Scientist: An arginine sits among the hydrophobic strand residues of this site, on a metazoan GMP phosphodiesterase delta subunit domain-containing protein.

The target is: MWFSFRMASTFVFLLPARVPKKILKCKAVSRELNFSSTEQMEKFRLEQKVYFKGQCLEEWFFEFGFVIPNSTNTWQSLIEAAPESQMMPASVLTGNVIIETKFFDDDLLVSTSRVRLFYV

The starting minibinder, of 72 residues, is: QEDEDETEEERLNRLRTITQDVRILAVRDDGSELTMEEPGTIVYRRNGWLIEVTSGAALAASTAAVALRRRR

Backbone model:
């Protein structure tokens, strides 16, 4: 079965992803999202939830704002990690963490993704 | 533009696209870098149908180092 399909707003995919376990040793992650939209957006933003074994332990909110149609945009975000002493080890986390990411234009849900993390 | 004859049904059903490229930089204490980059596309309609989403692995990886508090 090839992976090309239509999603309704209530249908969400769960995808695996491998990340280097050494990311757990970093103090912060810088994210650069370069994007273009065919439509104007009034308040482009995203929400991320971090699930461990089905329990939401963290929720993050990031806002870009107004988007001019077909403009080239750069969205920088800084994501700070907890002190290493408070981190669960990779062996406990791997396969048990799901990151849910939702993009919005204000209150309009644009997309939802769920990714299961494997720390390798 | 002002003379466009798009019906409301056509507007609600029009395919809308966000193209994106996500780059992550995580810097270790010794100054070495961990990077990931992932292109992506979101195709959707305002009437609530999501048509296509490619991978979200890099976006998820950006939060992979998040503190998971073990208690309250």
């Amino acid at each position: 079965m090839w992976f090309s399909f239509r999603m309704a707003s209530t249908f969400v995919f769960l995808l695996p992803a491998r990340v280097p376990k050494k990311i757990l040793k970093c103090k912060a992650v810088s994210r650069e999202l370069n994007f273009s939209s065919t439509e104007q957006m009034e308040k482009f933003r995203l929400e991320q939830k971090v699930y461990f074994k089905g329990q939401c332990l963290e929720e993050w909110f990031f806002e870009f704002g107004f988007v001019i149609p077909n403009s080239t945009n750069t969205w920088q975000s800084l994501i700070e990690a907890a002190p290493e002493s408070q981190m669960m080890p990779a062996s406990v986390l791997t396969g048990n963490v799901i990151i849910e990411t939702k993009f919005f234009d204000d209150d309009l849900l644009v997309s939802t993704s769920r990714v299961r993390l494997f720390y390798v | 533009q002002e003379d466009e004859d798009e019906t409301e049904e056509e507007r609600l059903n029009r395919l809308r696209t966000i193209t994106q490229d996500v780059r992550i930089l995580a810097v270790r204490d010794d100054g070495s870098e961990l990077t990931m980059e992932e292109p992506g596309t979101i195709v959707y309609r305002r009437n609530g149908w999501l048509i296509e989403v490619t991978s979200g692995a890099a976006l998820a990886a950006s939060t992979a180092a998040v503190a998971l508090r073990r208690r309250r």

How are its variants judged?

Colleague: Structures and binding changes alike come from a model's assessment of each interface, so all are computed rather than measured. Each candidate is compared with the parent, the best design so far.

Scientist: Does Thr19Asn make a better or worse binder?

Colleague: Far worse, by prediction. Thr19, in the binder's first strand, pairs its backbone with target Ser36, and the candidate has no reliable pose. Asparagine keeps those backbone groups, but may favor a strand less than branched threonine does.

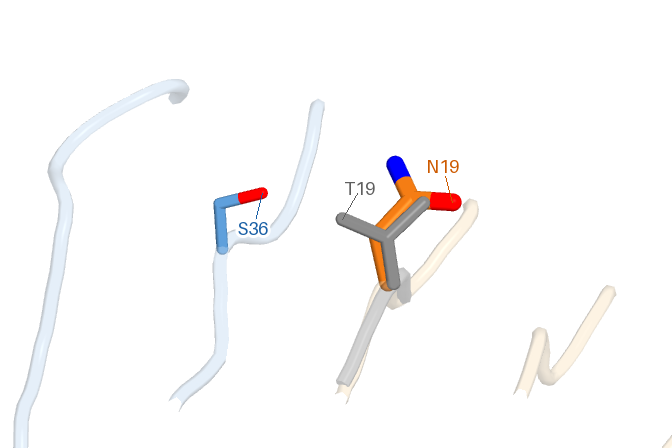
Thr19Asn, with the old side chain gray, the new one orange and target Ser36 blue. Only one of the repeated predictions is pictured each time, with dashes for its possible hydrogen bonds; some don't hold up in repeat predictions, and the text doesn't count them.

Scientist: What would you expect from Leu34Glu/Leu50Lys/Arg70Asn?

Colleague: Expect much weaker binding. Binder Leu34, in the second strand, rests on target Pro20 and Ile23, and Leu50, in the third, on target Met7 and Ser111. Binder Arg70 is peripheral. Charging two packing positions may be the trouble, though no substitution is isolated.

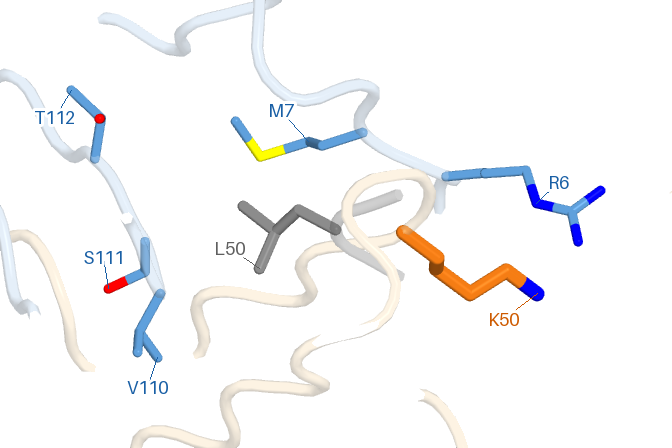
Leu50Lys, overlaid on the parent's pose, near target Met7 and Ser111.

Scientist: Gain, loss or no change from Ala26Arg?

Colleague: A large predicted loss. This first-strand alanine fits against target Cys26, where a long, charged side chain probably lacks room.

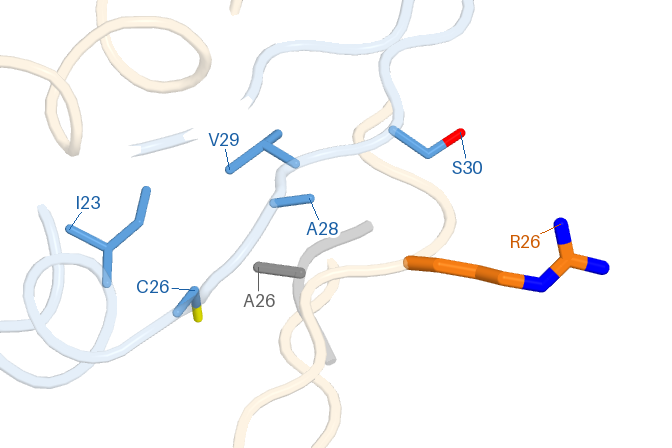
Ala26Arg near target Ile23, Cys26 and Val29.

Scientist: How does Val27Tyr/Met36Val/Ala57Trp fare?

Colleague: It fares far worse in the model. Binder Val27 skims target Cys26 through Ala28, helical Ala57 grazes target Ala17 and Val115, and Met36 makes no lasting contact. The new rings might crowd the interface, but such light contacts don't identify a cause.

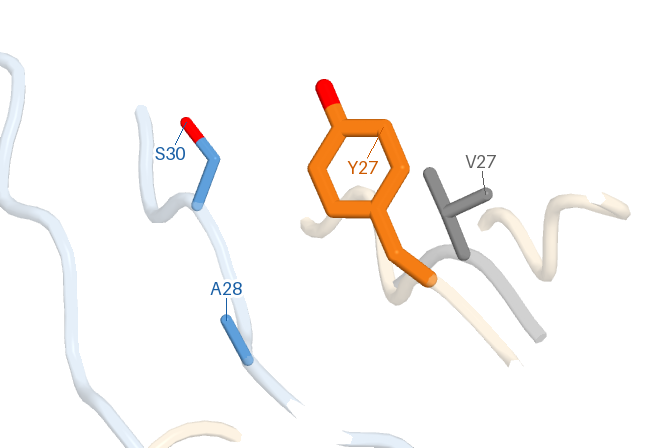
Val27Tyr beside target Ala28 and Ser30.

Scientist: Is Leu59Gly likely to reinforce the interaction?

Colleague: No, it is predicted to undermine it severely. Leu59, in the binder's second helix, lies against target Arg31, Thr101 and Phe103, while its backbone bonds to target Gln48. Glycine removes the packing side chain and may also loosen the helix.

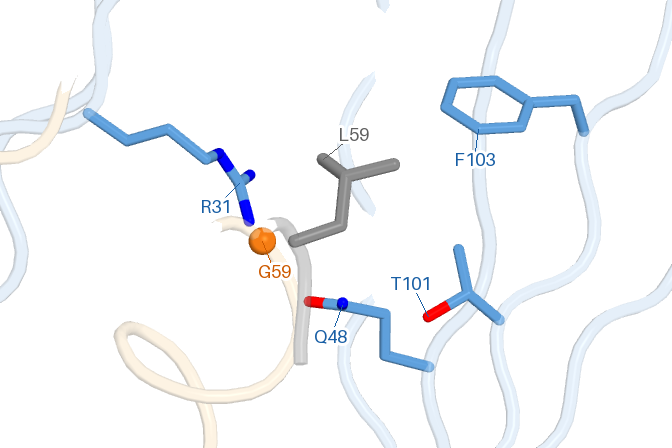
Leu59Gly among target Arg31, Gln48, Thr101 and Phe103.

Scientist: Is Ser62Ala tighter or looser than the parent?

Colleague: Much looser, as modelled. Ser62, on the same helix, touches target Arg31 and hydrogen-bonds to it. Alanine lacks only the hydroxyl, which suggests that this bond matters.

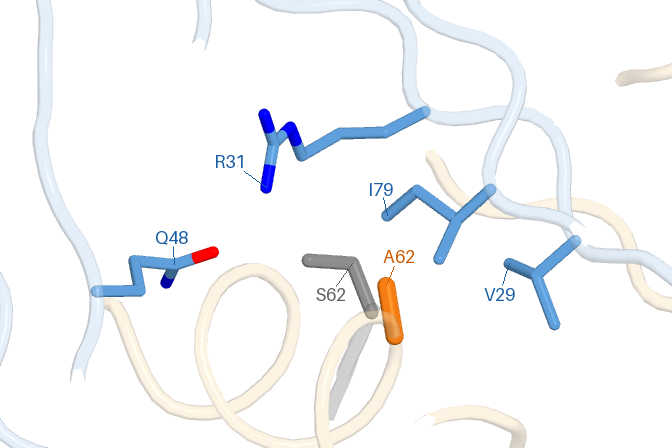
Ser62Ala near target Arg31 and Gln48.

Scientist: With Ile18Glu/Ala61Phe/Arg70Leu, is binding better or worse?

Colleague: Predicted binding is far worse. Binder Ile18 nestles against target Ser37, Met41 and Phe44, a largely nonpolar patch that probably disfavors a carboxylate. Binder Ala61 and Arg70 only brush the target, but their substitutions could contribute.

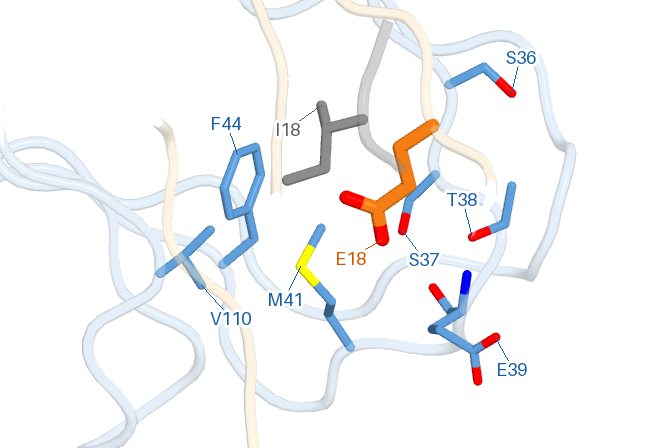
Ile18Glu, overlaid on the parent's pose, near target Ser37, Met41 and Phe44.

Scientist: What should I expect from Arg72Val?

Colleague: Expect weaker binding. Neither residue holds a contact at the binder's tip. Elsewhere, binder Trp49 leaves target Ala8, and binder Arg46 gains a salt bridge to target Asp105. These shifts don't clearly explain the loss.

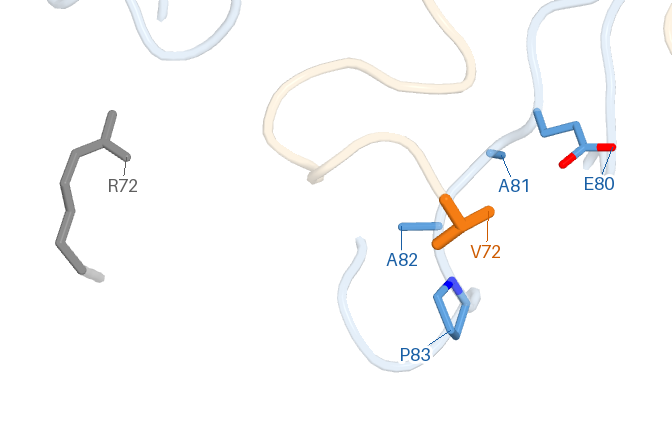
Arg72Val near target Glu80 through Pro83, with the parent overlaid on the candidate's pose.

Scientist: Is Arg28Ala a gain, a loss or neither?

Colleague: A large computed gain, making this the parent. Arg28, in the binder's first strand, holds a positive charge close to target Lys22. Alanine still touches that lysine, presumably without the repulsion. Nearby, binder Ala26 now meets target Val29, and binder Asp29 pairs its backbone with target Lys25.

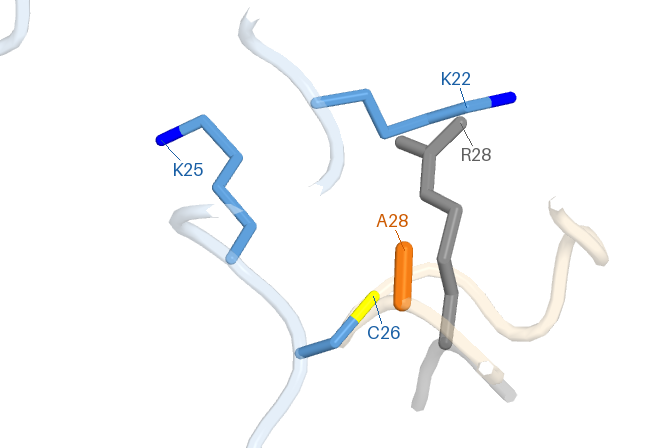
Arg28Ala beside target Lys22, Lys25 and Cys26.

Scientist: How does Gln20Phe compare with that parent?

Colleague: About equally in the prediction, so it isn't kept. Both side chains lie on target Leu33 and Phe35. The ring should suit them, but binder Ile18 and Val66 lose some packing, perhaps offsetting any benefit.

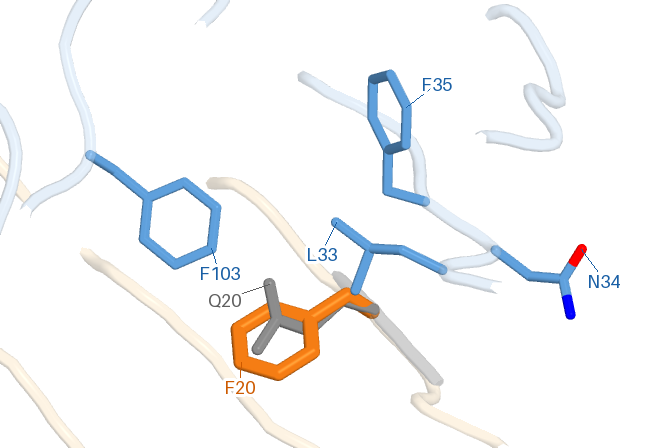
Gln20Phe near target Leu33, Phe35 and Phe103.

Scientist: Would Gly40Met reinforce the interaction?

Colleague: No, the model leaves it about as is, and the parent stays. Methionine reaches from the second strand to target Phe103, where glycine has no stable contact. Packing elsewhere is both gained and lost, which may cancel out.

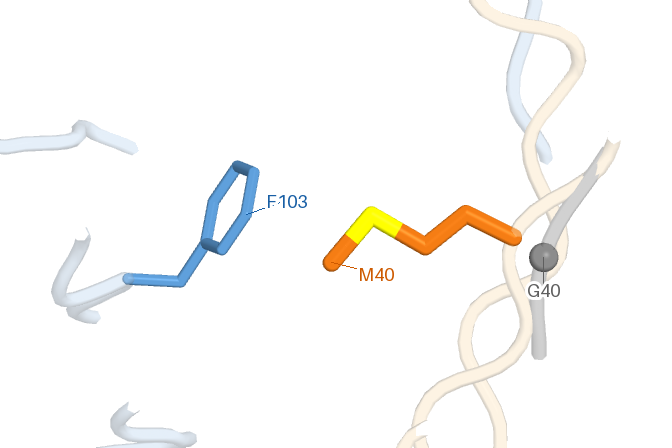
Gly40Met beside target Phe103.

Scientist: Does Ile18His bind more tightly or more loosely?

Colleague: Far more loosely, by prediction, with no dependable pose. Histidine, like the earlier glutamate, is more polar than isoleucine. This lone substitution strengthens the inference that target Met41 and Phe44 prefer a hydrophobic partner.

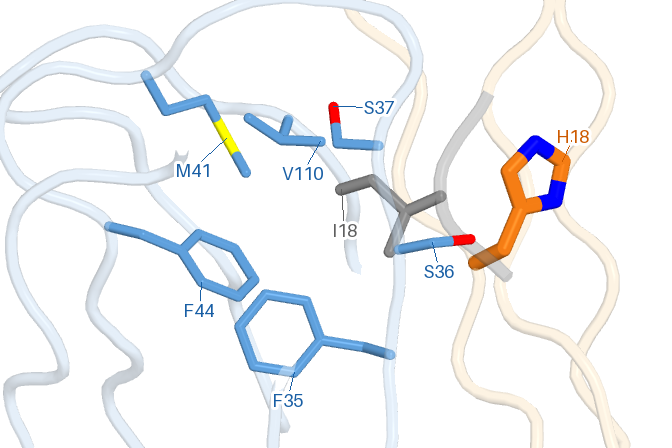
Ile18His near target Ser37, Met41 and Phe44.

Scientist: Is Tyr44His better or worse than the parent?

Colleague: Worse, as computed. This second-strand tyrosine leans on target Val110. Histidine keeps that contact, adds target Leu108 and bonds to the backbone of target Leu109. However, binder Arg16 loses its salt bridge to target Glu39, which might outweigh the local additions.

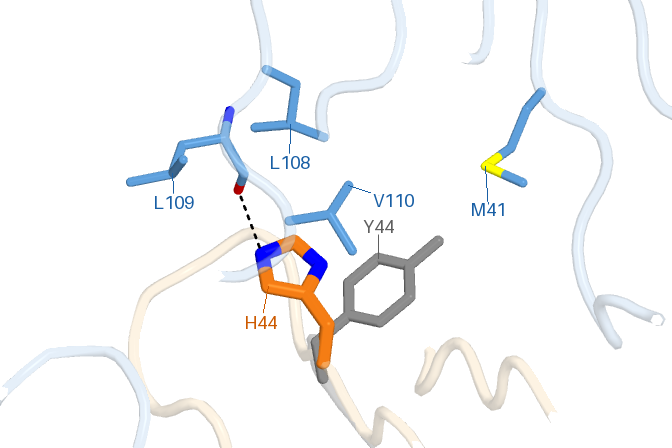
Tyr44His beside target Leu108, Leu109 and Val110.

Scientist: What do you expect of Leu34Ile?

Colleague: Expect roughly unchanged binding, so leucine stays. Isoleucine preserves the contacts with target Pro20 and Ile23 and also touches target Lys22. Either aliphatic shape seems acceptable.

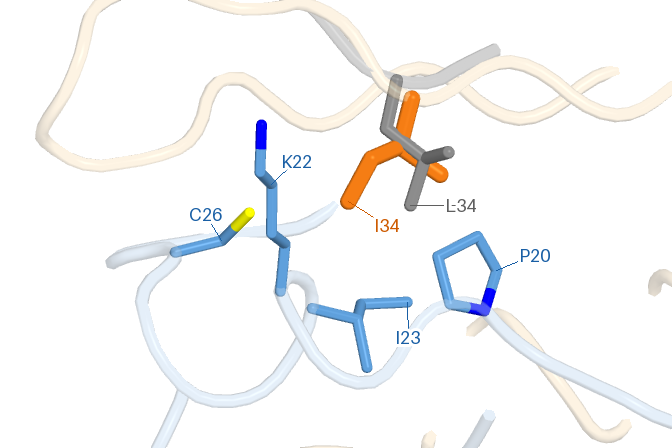
Leu34Ile near target Pro20, Lys22 and Ile23.

Scientist: Gain, loss or no change from Leu59Thr/Ala60Asn/Ala61Phe?

Colleague: A large modelled loss. In the parent's helix, Leu59 meets target Arg31 and Phe103, Ala60 meets target Ile99 and Val115, and Ala61 grazes target Val19 and Ile23. Added polarity or bulk could spoil this fit. Ala61Phe appears in another poor candidate too, but never alone.

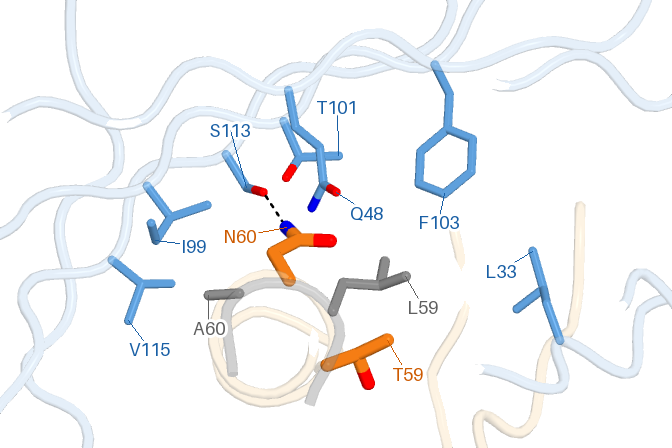
Leu59Thr and Ala60Asn near target Ile99, Phe103 and Val115.

Scientist: Briefly, how does Thr63Ala fare?

Colleague: About equally in the model, and it isn't carried forward. The helical threonine only skims target Arg31, Gln48 and Val50 in this parent, so there may be little to lose. Alanine settles against target Ile99.

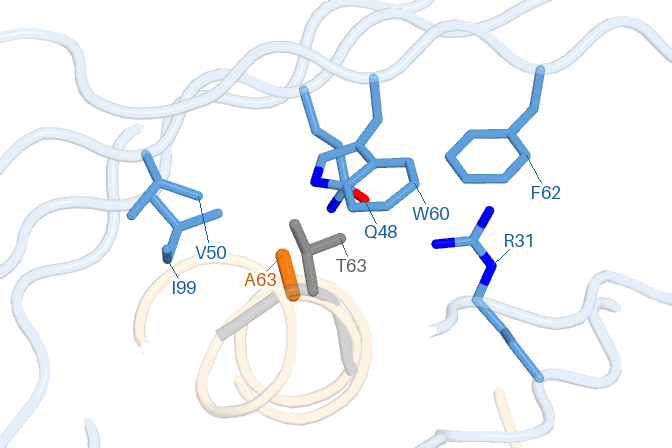
Thr63Ala among target Arg31, Gln48, Val50 and Ile99.

Scientist: Is the interaction likely to be reinforced by Ser32Glu?

Colleague: No, predicted binding stays about the same, and the parent stands. On the second strand, a hydrogen bond to target Lys22 becomes a salt bridge with some packing. Exchanging one polar link for another may bring little when water competes for both.

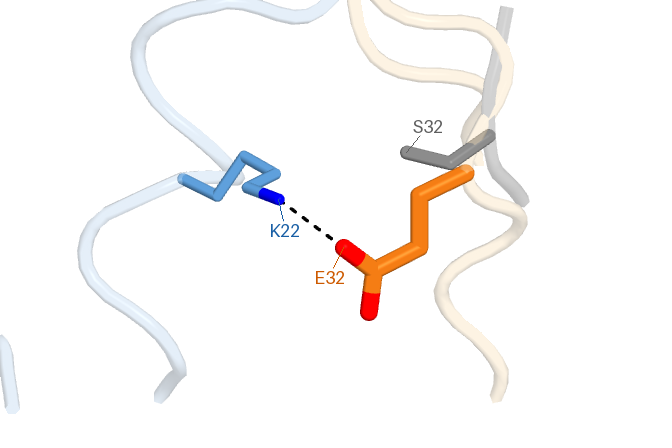
Ser32Glu beside target Lys22.

Scientist: Is Gly40Met/Trp49Glu/Ser55Gly tighter or looser?

Colleague: Tighter by prediction, and it becomes the parent. Binder Met40 again reaches target Phe103. Glu49, in the third strand, gives up tryptophan's contacts with target Ala8 and Ser9, while loop residue Gly55 merely brushes target Leu15, as serine does. Binder Arg46 gains a salt bridge to target Asp105. Gly40Met alone is neutral, so the gain seems to need at least one companion, though the contacts don't say which.

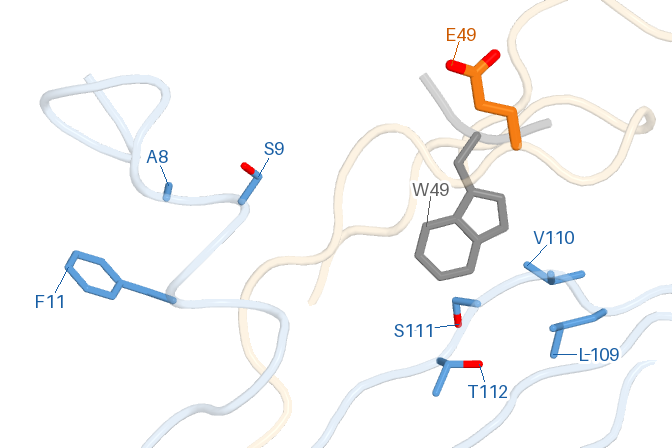
Trp49Glu near target Ala8, Ser9 and Phe11.

Scientist: Does Ser62Lys/Thr63Asn/Ala67Gly bind better or worse?

Colleague: It is predicted to bind worse. Binder Lys62 gains hydrogen bonds to target Ser77, but replaces serine's bond to target Arg31 with a nearby like charge. Asn63 keeps this parent's bond to target Gln48 while trading packing there and on target Trp60 for Ile99. Gly67, in the binder's following loop, loses target Val50. Losing the arginine bond would fit the Ser62Ala result, but all three substitutions could contribute.

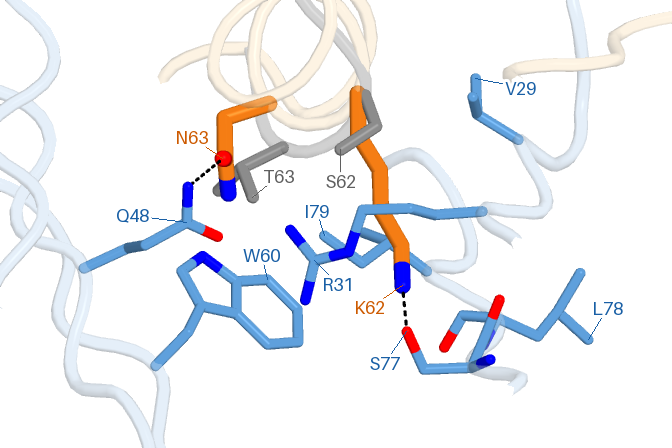
Ser62Lys and Thr63Asn near target Arg31, Gln48, Trp60 and Ser77.

Scientist: Which design ranks best overall?

Colleague: The one carrying Arg28Ala/Gly40Met/Trp49Glu/Ser55Gly, which is predicted to bind far better than the start and has a confidently modelled interface.

Its sequence is: QEDEDETEEERLNRLRTITQDVRILAVADDGSELTMEEPMTIVYRRNGELIEVTGGAALAASTAAVALRRRR

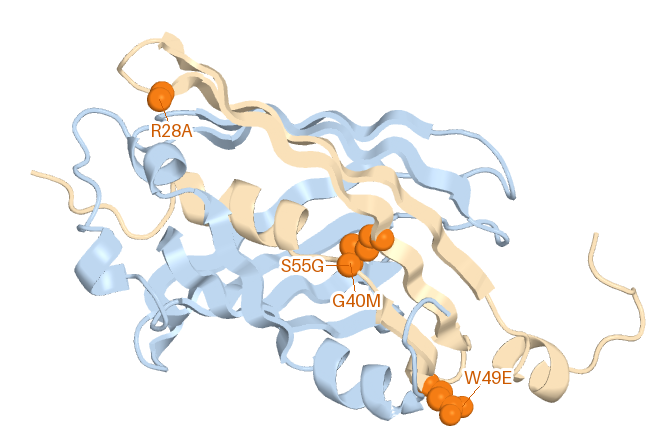
The final complex, with the target pale blue, the binder pale orange and side chains that differ from the start as orange spheres.

Scientist: So what does this target want from a binder?

Colleague: The predictions favor a strand paired along target Ser30 to Thr38, together with a helix lying against target Arg31, Ile99 and Phe103. On the binder's strand, they favor hydrophobic Ile18 facing target Met41 and Phe44, strand-forming Thr19, and small residues at 26 and 28. On its helix, they favor leucine's bulk at 59 and a hydroxyl at 62 for target Arg31. Binder position 34 accepts leucine or isoleucine, and 44 does better with tyrosine than histidine.

They argue against positive charge beside target Lys22, and less certainly against positive charge beside target Arg31 or charged residues at binder positions 34 and 50. An added local contact, as at binder position 32 or 40, is not enough by itself to improve predicted binding.